# Shaping a minibinder against ribosomal protein eL22

The target, eukaryotic large ribosomal subunit protein eL22: MGRGKKAAGTGKAMKIKFVIDCQQPVDDNILEAKGLERFLQSRIKVNGKLNNFGDKIEITRERGTKVCVTAELPFSKRYLKYLVKKYLKKQMLRDFLRVVANSKTSYELRYFQIPQEEEETA

The starting minibinder, 89 residues long: DKYTKLFRKIVEEEKEKLEKKVAELYKEYRGKSIMAFAVEAQRLLYAHMMEVLDRKGIKLNDERKEILDKVILRFNNRLIRIYKPLFEQ

The target site combined a hydrophobic patch (Ile30, Met92, Leu93, Phe96), charged neighbours (Asp28, Lys89, Asp95) and a stretch including Tyr111, Ile114 and Pro115. The binder met it with helices 2 and 3 and a loop. All structures and binding verdicts here came from computation, not experiment.

## Helix 2 and the loop before it

The first design paired M35N and A38L in helix 2, where Met35 lay against the target's Tyr111 and Ile114 and Ala38 grazed its Phe96. The modelled interface held level, so the starting design remained the current lead. Asn35 kept only Tyr111, while Leu38 reached Phe96 and Ile114.

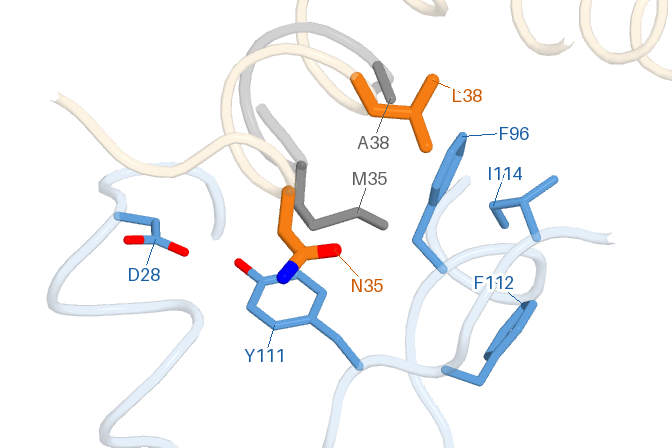
M35N and A38L, with old side chains gray, new ones orange, and target residues including Phe96, Tyr111 and Ile114 blue. Throughout, dashed lines are the polar contacts of just the one model drawn; a bond that most other predictions lack is treated as absent in the text.

S33D replaced a loop serine that hydrogen-bonded to the target's Asp28. The modelled interface deteriorated, and the mutation was dropped. Asp33 put a negative charge beside Asp28, probably trading a hydrogen bond for repulsion.

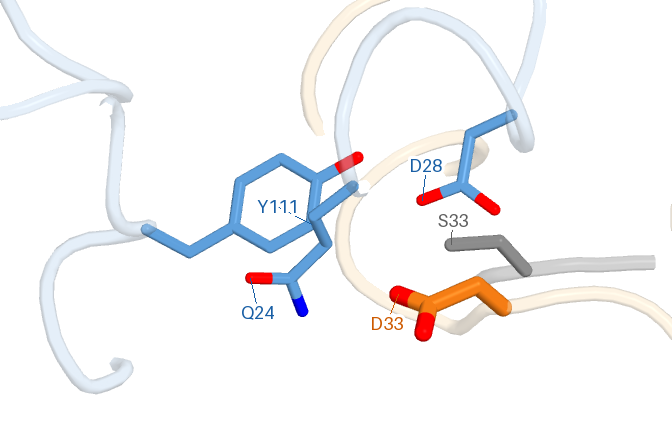
S33D beside target Gln24, Asp28 and Tyr111.

M35F put a ring where methionine met the target's Tyr111 and Ile114. This made little difference and was not kept. Phe35 touched the same residues, apparently an equivalent hydrophobic filler.

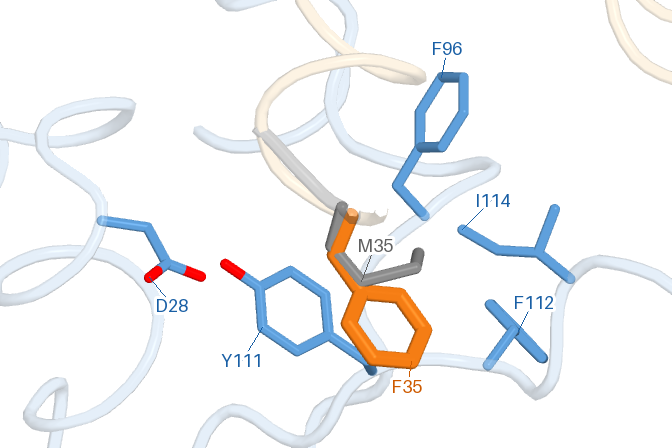
M35F near target Tyr111 and Ile114.

## Contacts from both helices

In helix 3, I80N altered a residue resting on the target's Ile114. The modelled interface was much the same, and Ile80 stayed. Asn80 still reached Ile114, suggesting that this contact did not require a hydrophobic side chain.

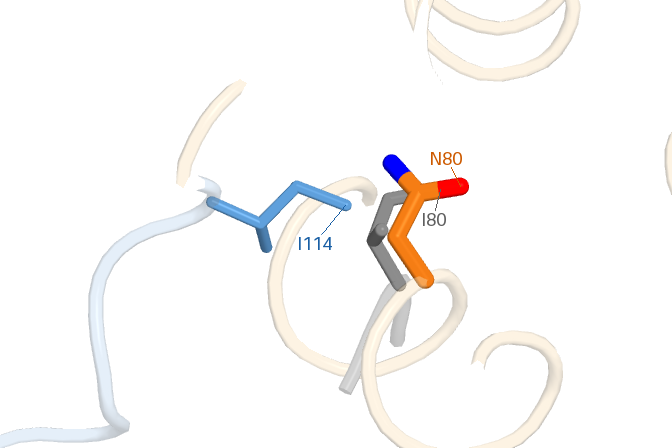
I80N beside target Ile114.

Q42L and D69K changed a helix 2 glutamine lying on the target's Phe96 and a helix 3 aspartate near its like-charged Asp95. With no clear change, the current lead stood. Leu42 touched target Met92 and Phe96, and Lys69 grazed target Lys89. The binder's Leu73 lost Phe96, possibly offsetting any gain.

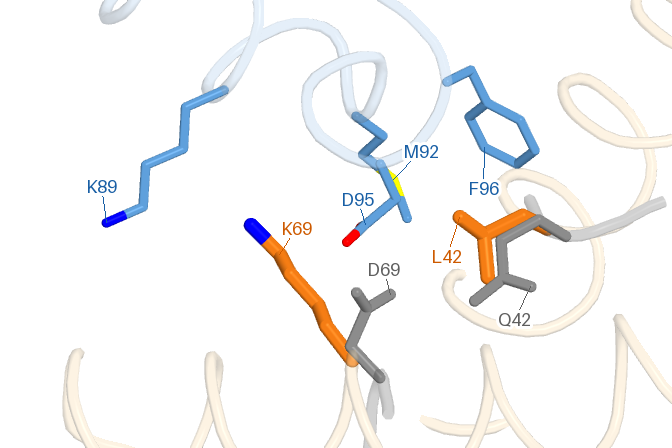
Q42L and D69K among target Lys89, Met92, Asp95 and Phe96.

M35N alone again removed the methionine lying against target Tyr111 and Ile114. The modelled interface improved, making this the current lead. Asn35 kept Tyr111 and lost Ile114, which does not explain the gain. Comparison with the first design suggests that Leu38 had cancelled the benefit.

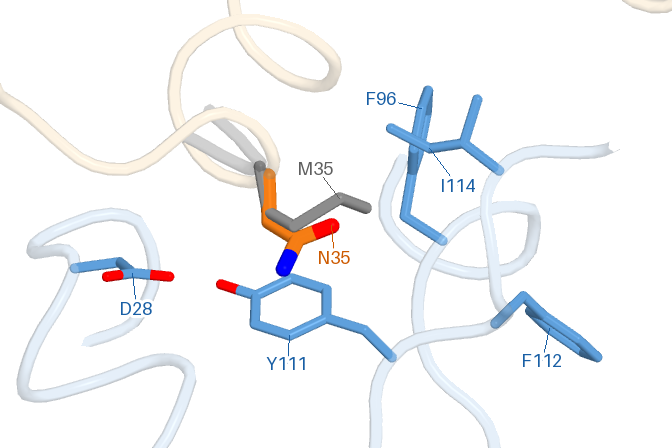
M35N near target Tyr111 and Ile114.

## Around target Lys89 and Met92

R43N and E66K came together. Arg43 in helix 2 had hydrogen-bonded to the backbone of target Gln91, and Glu66 in helix 3 had formed a salt bridge with target Lys89. The modelled interface deteriorated sharply, and both were discarded. The binder could no longer be placed reliably, leaving its contacts unknown. A lost hydrogen bond and repulsion from Lys89 were both plausible causes.

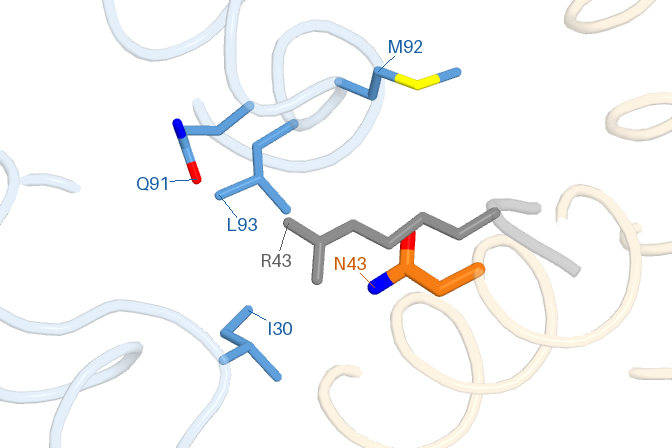
R43N with target Ile30, Gln91, Met92 and Leu93.

Y46S and R78N replaced a helix 2 tyrosine resting on target Met92 and a helix 3 arginine brushing target Glu120. The modelled interface held steady, and neither was retained. Ser46 scarcely reached Met92 and Asn78 had no lasting contact, so the original contacts probably contributed little.

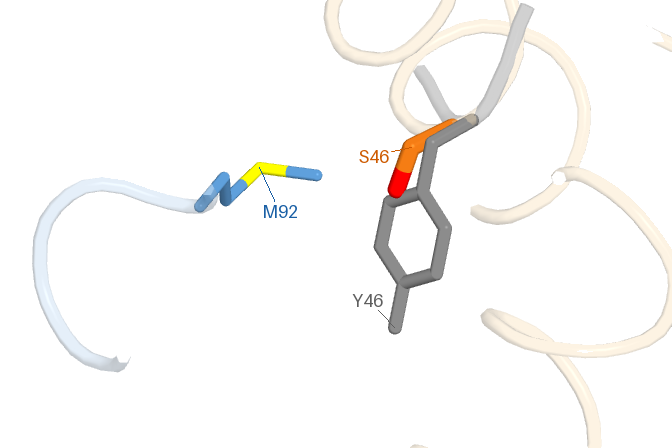
Y46S beside target Met92.

E66A and I80D changed the helix 3 partners of target Lys89 and Ile114, respectively. This design was set aside because the modelled interface deteriorated. Neither new residue held a contact, and the binder's Arg81 lost target Gln116. Removing the salt bridge or placing a charge by hydrophobic Ile114 could each have been responsible.

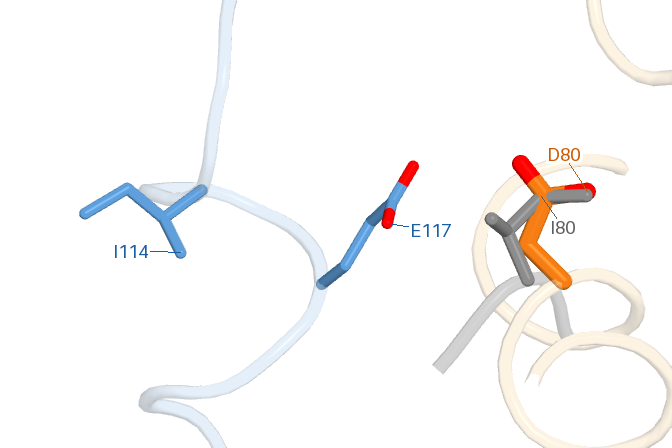
I80D near target Ile114 and Glu117.

## The periphery and the surface around target Phe96

L86E changed a helix 3 residue with no stable target contact. The modelled interface was essentially unchanged, and Leu86 stayed. Glu86 found no partner either, presumably being too far away.

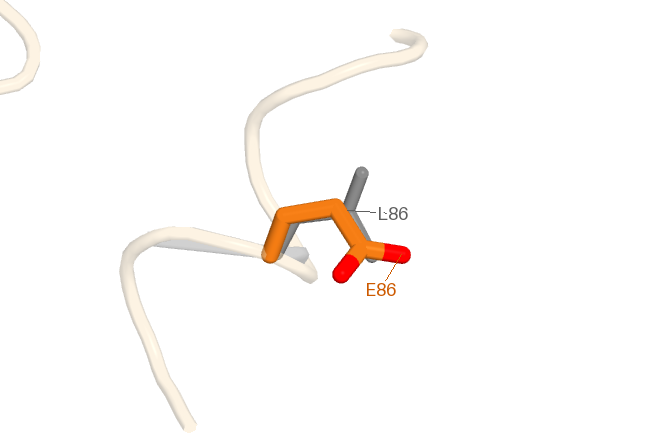
L86E, with no target residue close enough to draw.

N35W and L73K altered Asn35, which touched target Tyr111, and Leu73 in helix 3, which lay against target Asp95 and Phe96. The modelled interface deteriorated, so the current lead remained. Trp35 spread along target Tyr111 to Ile114, while Lys73 formed a salt bridge and the binder's Gln42 a hydrogen bond with Asp95. However, position 73 lost Phe96 and the binder's Ala36 lost target Asp28. These losses may have outweighed the new contacts, though neither mutation could be singled out.

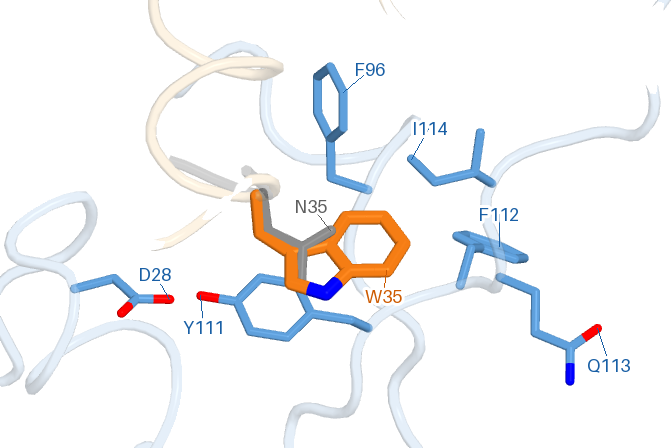
N35W alongside target Tyr111, Phe112, Gln113 and Ile114.

E40K and D69E replaced Glu40 in helix 2, which grazed target Ile30, and Asp69, near target Asp95. Here the modelled interface improved, and both entered the current lead. Lys40 brushed target Asn29 and Ile30, and the binder's Ile34 lost target Ile114. Glu69 remained near Asp95 but gained a salt bridge with target Lys89. Glutamate's longer reach may have helped, although D69E was never tested alone.

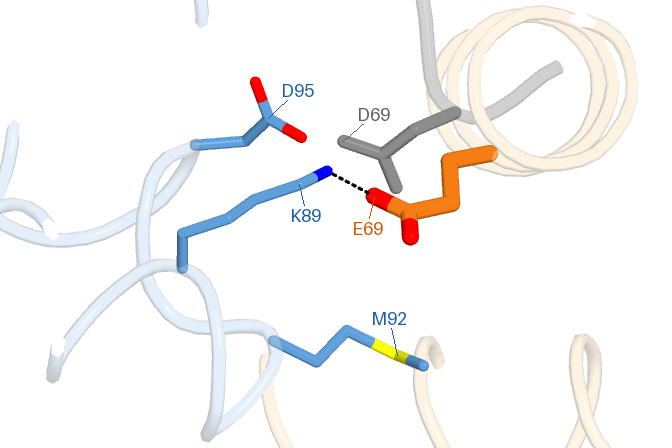
D69E with target Lys89, Met92 and Asp95.

A38S added a hydroxyl to an alanine that now sat against target Phe96. No real change followed, and Ala38 was kept. Ser38 only skimmed Phe96, while the binder's Ile34 regained target Ile114, perhaps in compensation.

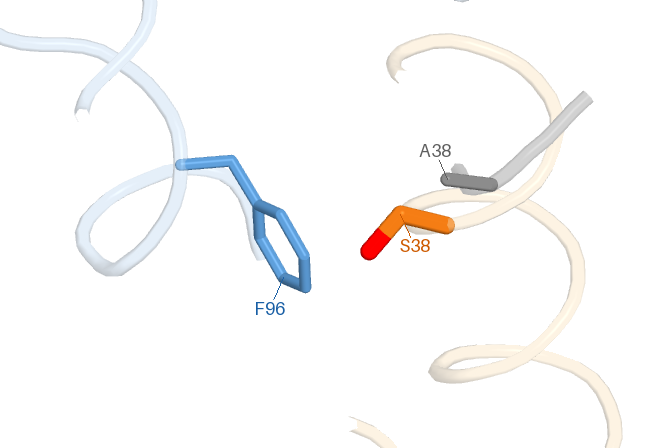
A38S beside target Phe96.

S33H and A38M enlarged the serine bonded to target Asp28 and the alanine on target Phe96. The modelled interface deteriorated greatly, and neither was carried forward. His33 met target Tyr111 and Met38 touched Phe96, but the binder shifted. Its Arg43 lost the bond to target Gln91, and its Glu66 and Glu69 lost their salt bridges to Lys89. Added bulk or loss of the Asp28 bond may have displaced it.

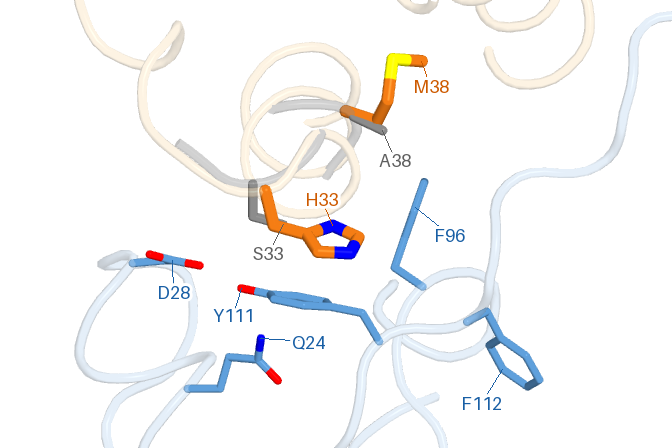
S33H and A38M near target Asp28, Phe96 and Tyr111, with the old binder laid onto the new pose.

## The hydrophobic patch and its surroundings

Q42F and R43W introduced aromatic rings into helix 2. Gln42 had rested on target Phe96, while Arg43 touched target Met92 and hydrogen-bonded to the backbones of Ile30 and Gln91. With this pair the modelled interface improved, giving a new current lead. Phe42 covered Met92 and Phe96, and Trp43 lay against target Ile30 and Leu93 while bonding to the Met92 backbone. On the binder, Ile34 regained Ile114, Glu69 reached Met92 and Ala38 lost Phe96. Together the rings probably suited the hydrophobic patch, with tryptophan still offering a hydrogen-bond donor.

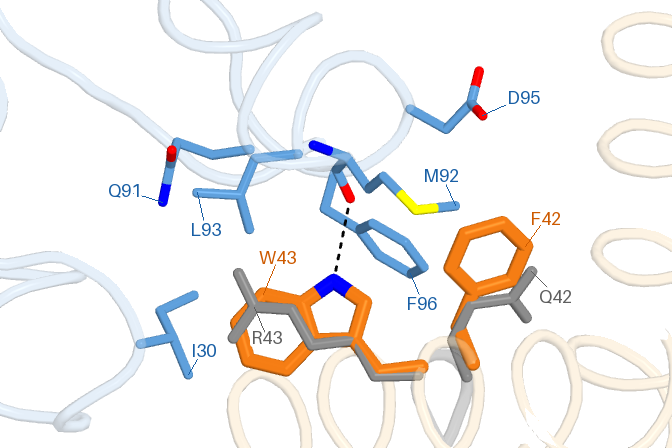
Q42F and R43W among target Ile30, Met92, Leu93 and Phe96.

E69K and K70R changed neighbours in helix 3. Glu69 had paired with target Lys89 and touched Met92 near Asp95, whereas Lys70 had no steady partner. The modelled interface stayed comparable, and neither was adopted. Lys69 kept only Met92, Arg70 remained free, and the binder's Glu66 also lost Lys89. New packing by its Trp43 on Met92 and Arg81 on target Glu117 may have compensated.

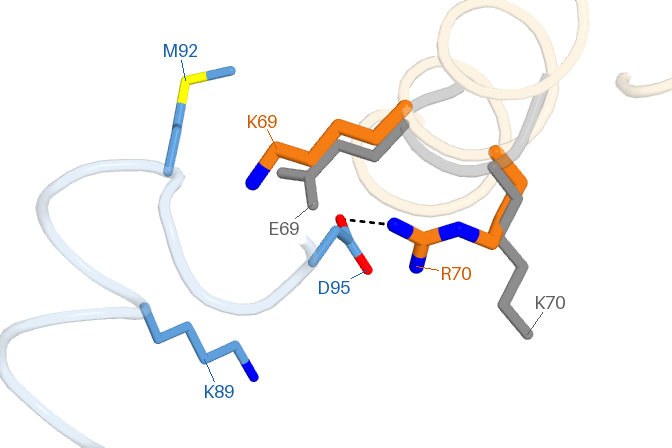
E69K and K70R near target Lys89, Met92 and Asp95.

K84R replaced a helix 3 lysine that grazed target Gln116. The modelled interface neither improved nor deteriorated appreciably, so Lys84 stayed. Arg84 lay against target Ile114 and hydrogen-bonded to its backbone and to Gln116. The contacts do not explain why this brought no gain.

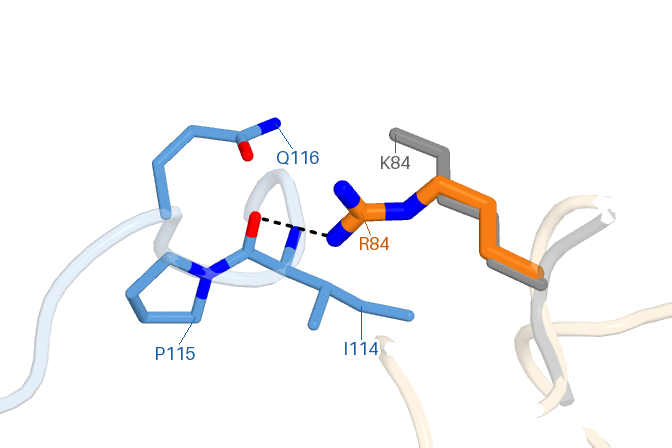
K84R beside target Ile114, Pro115 and Gln116.

## The whole interface

The best design carried M35N, E40K, Q42F, R43W and D69E. Its modelled interface was confidently predicted and greatly improved over the start.

Its sequence: DKYTKLFRKIVEEEKEKLEKKVAELYKEYRGKSINAFAVKAFWLLYAHMMEVLDRKGIKLNDERKEILEKVILRFNNRLIRIYKPLFEQ

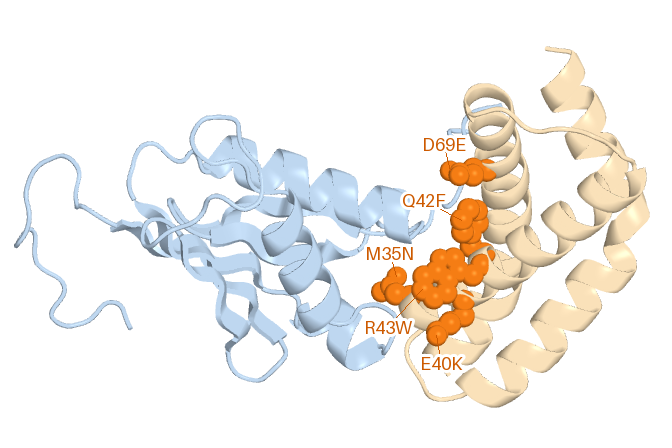
The final complex, with the target pale blue, the binder pale orange and the changed side chains as orange spheres.

The predictions favored a binder that covered the target's Ile30, Met92, Leu93 and Phe96 with hydrophobic side chains: Val39, Leu73 and the jointly introduced Phe42 and Trp43. Nearby, they favored a small hydrogen-bond donor, Ser33, facing target Asp28, and Asn35 against target Tyr111, with a small residue at binder position 38. Glu66 and Glu69, the latter introduced with Lys40, complemented target Lys89, although one design lost those salt bridges without a net cost. Binder positions 46, 78, 84 and 86 tolerated the substitutions tried, and position 80 accepted asparagine.

The clearest thing to avoid was a negative charge at binder position 33. The predictions also disfavored several pairs whose members could not be judged separately: bulk at both 33 and 38, Asn43 with Lys66, Ala66 with Asp80, and Trp35 with Lys73.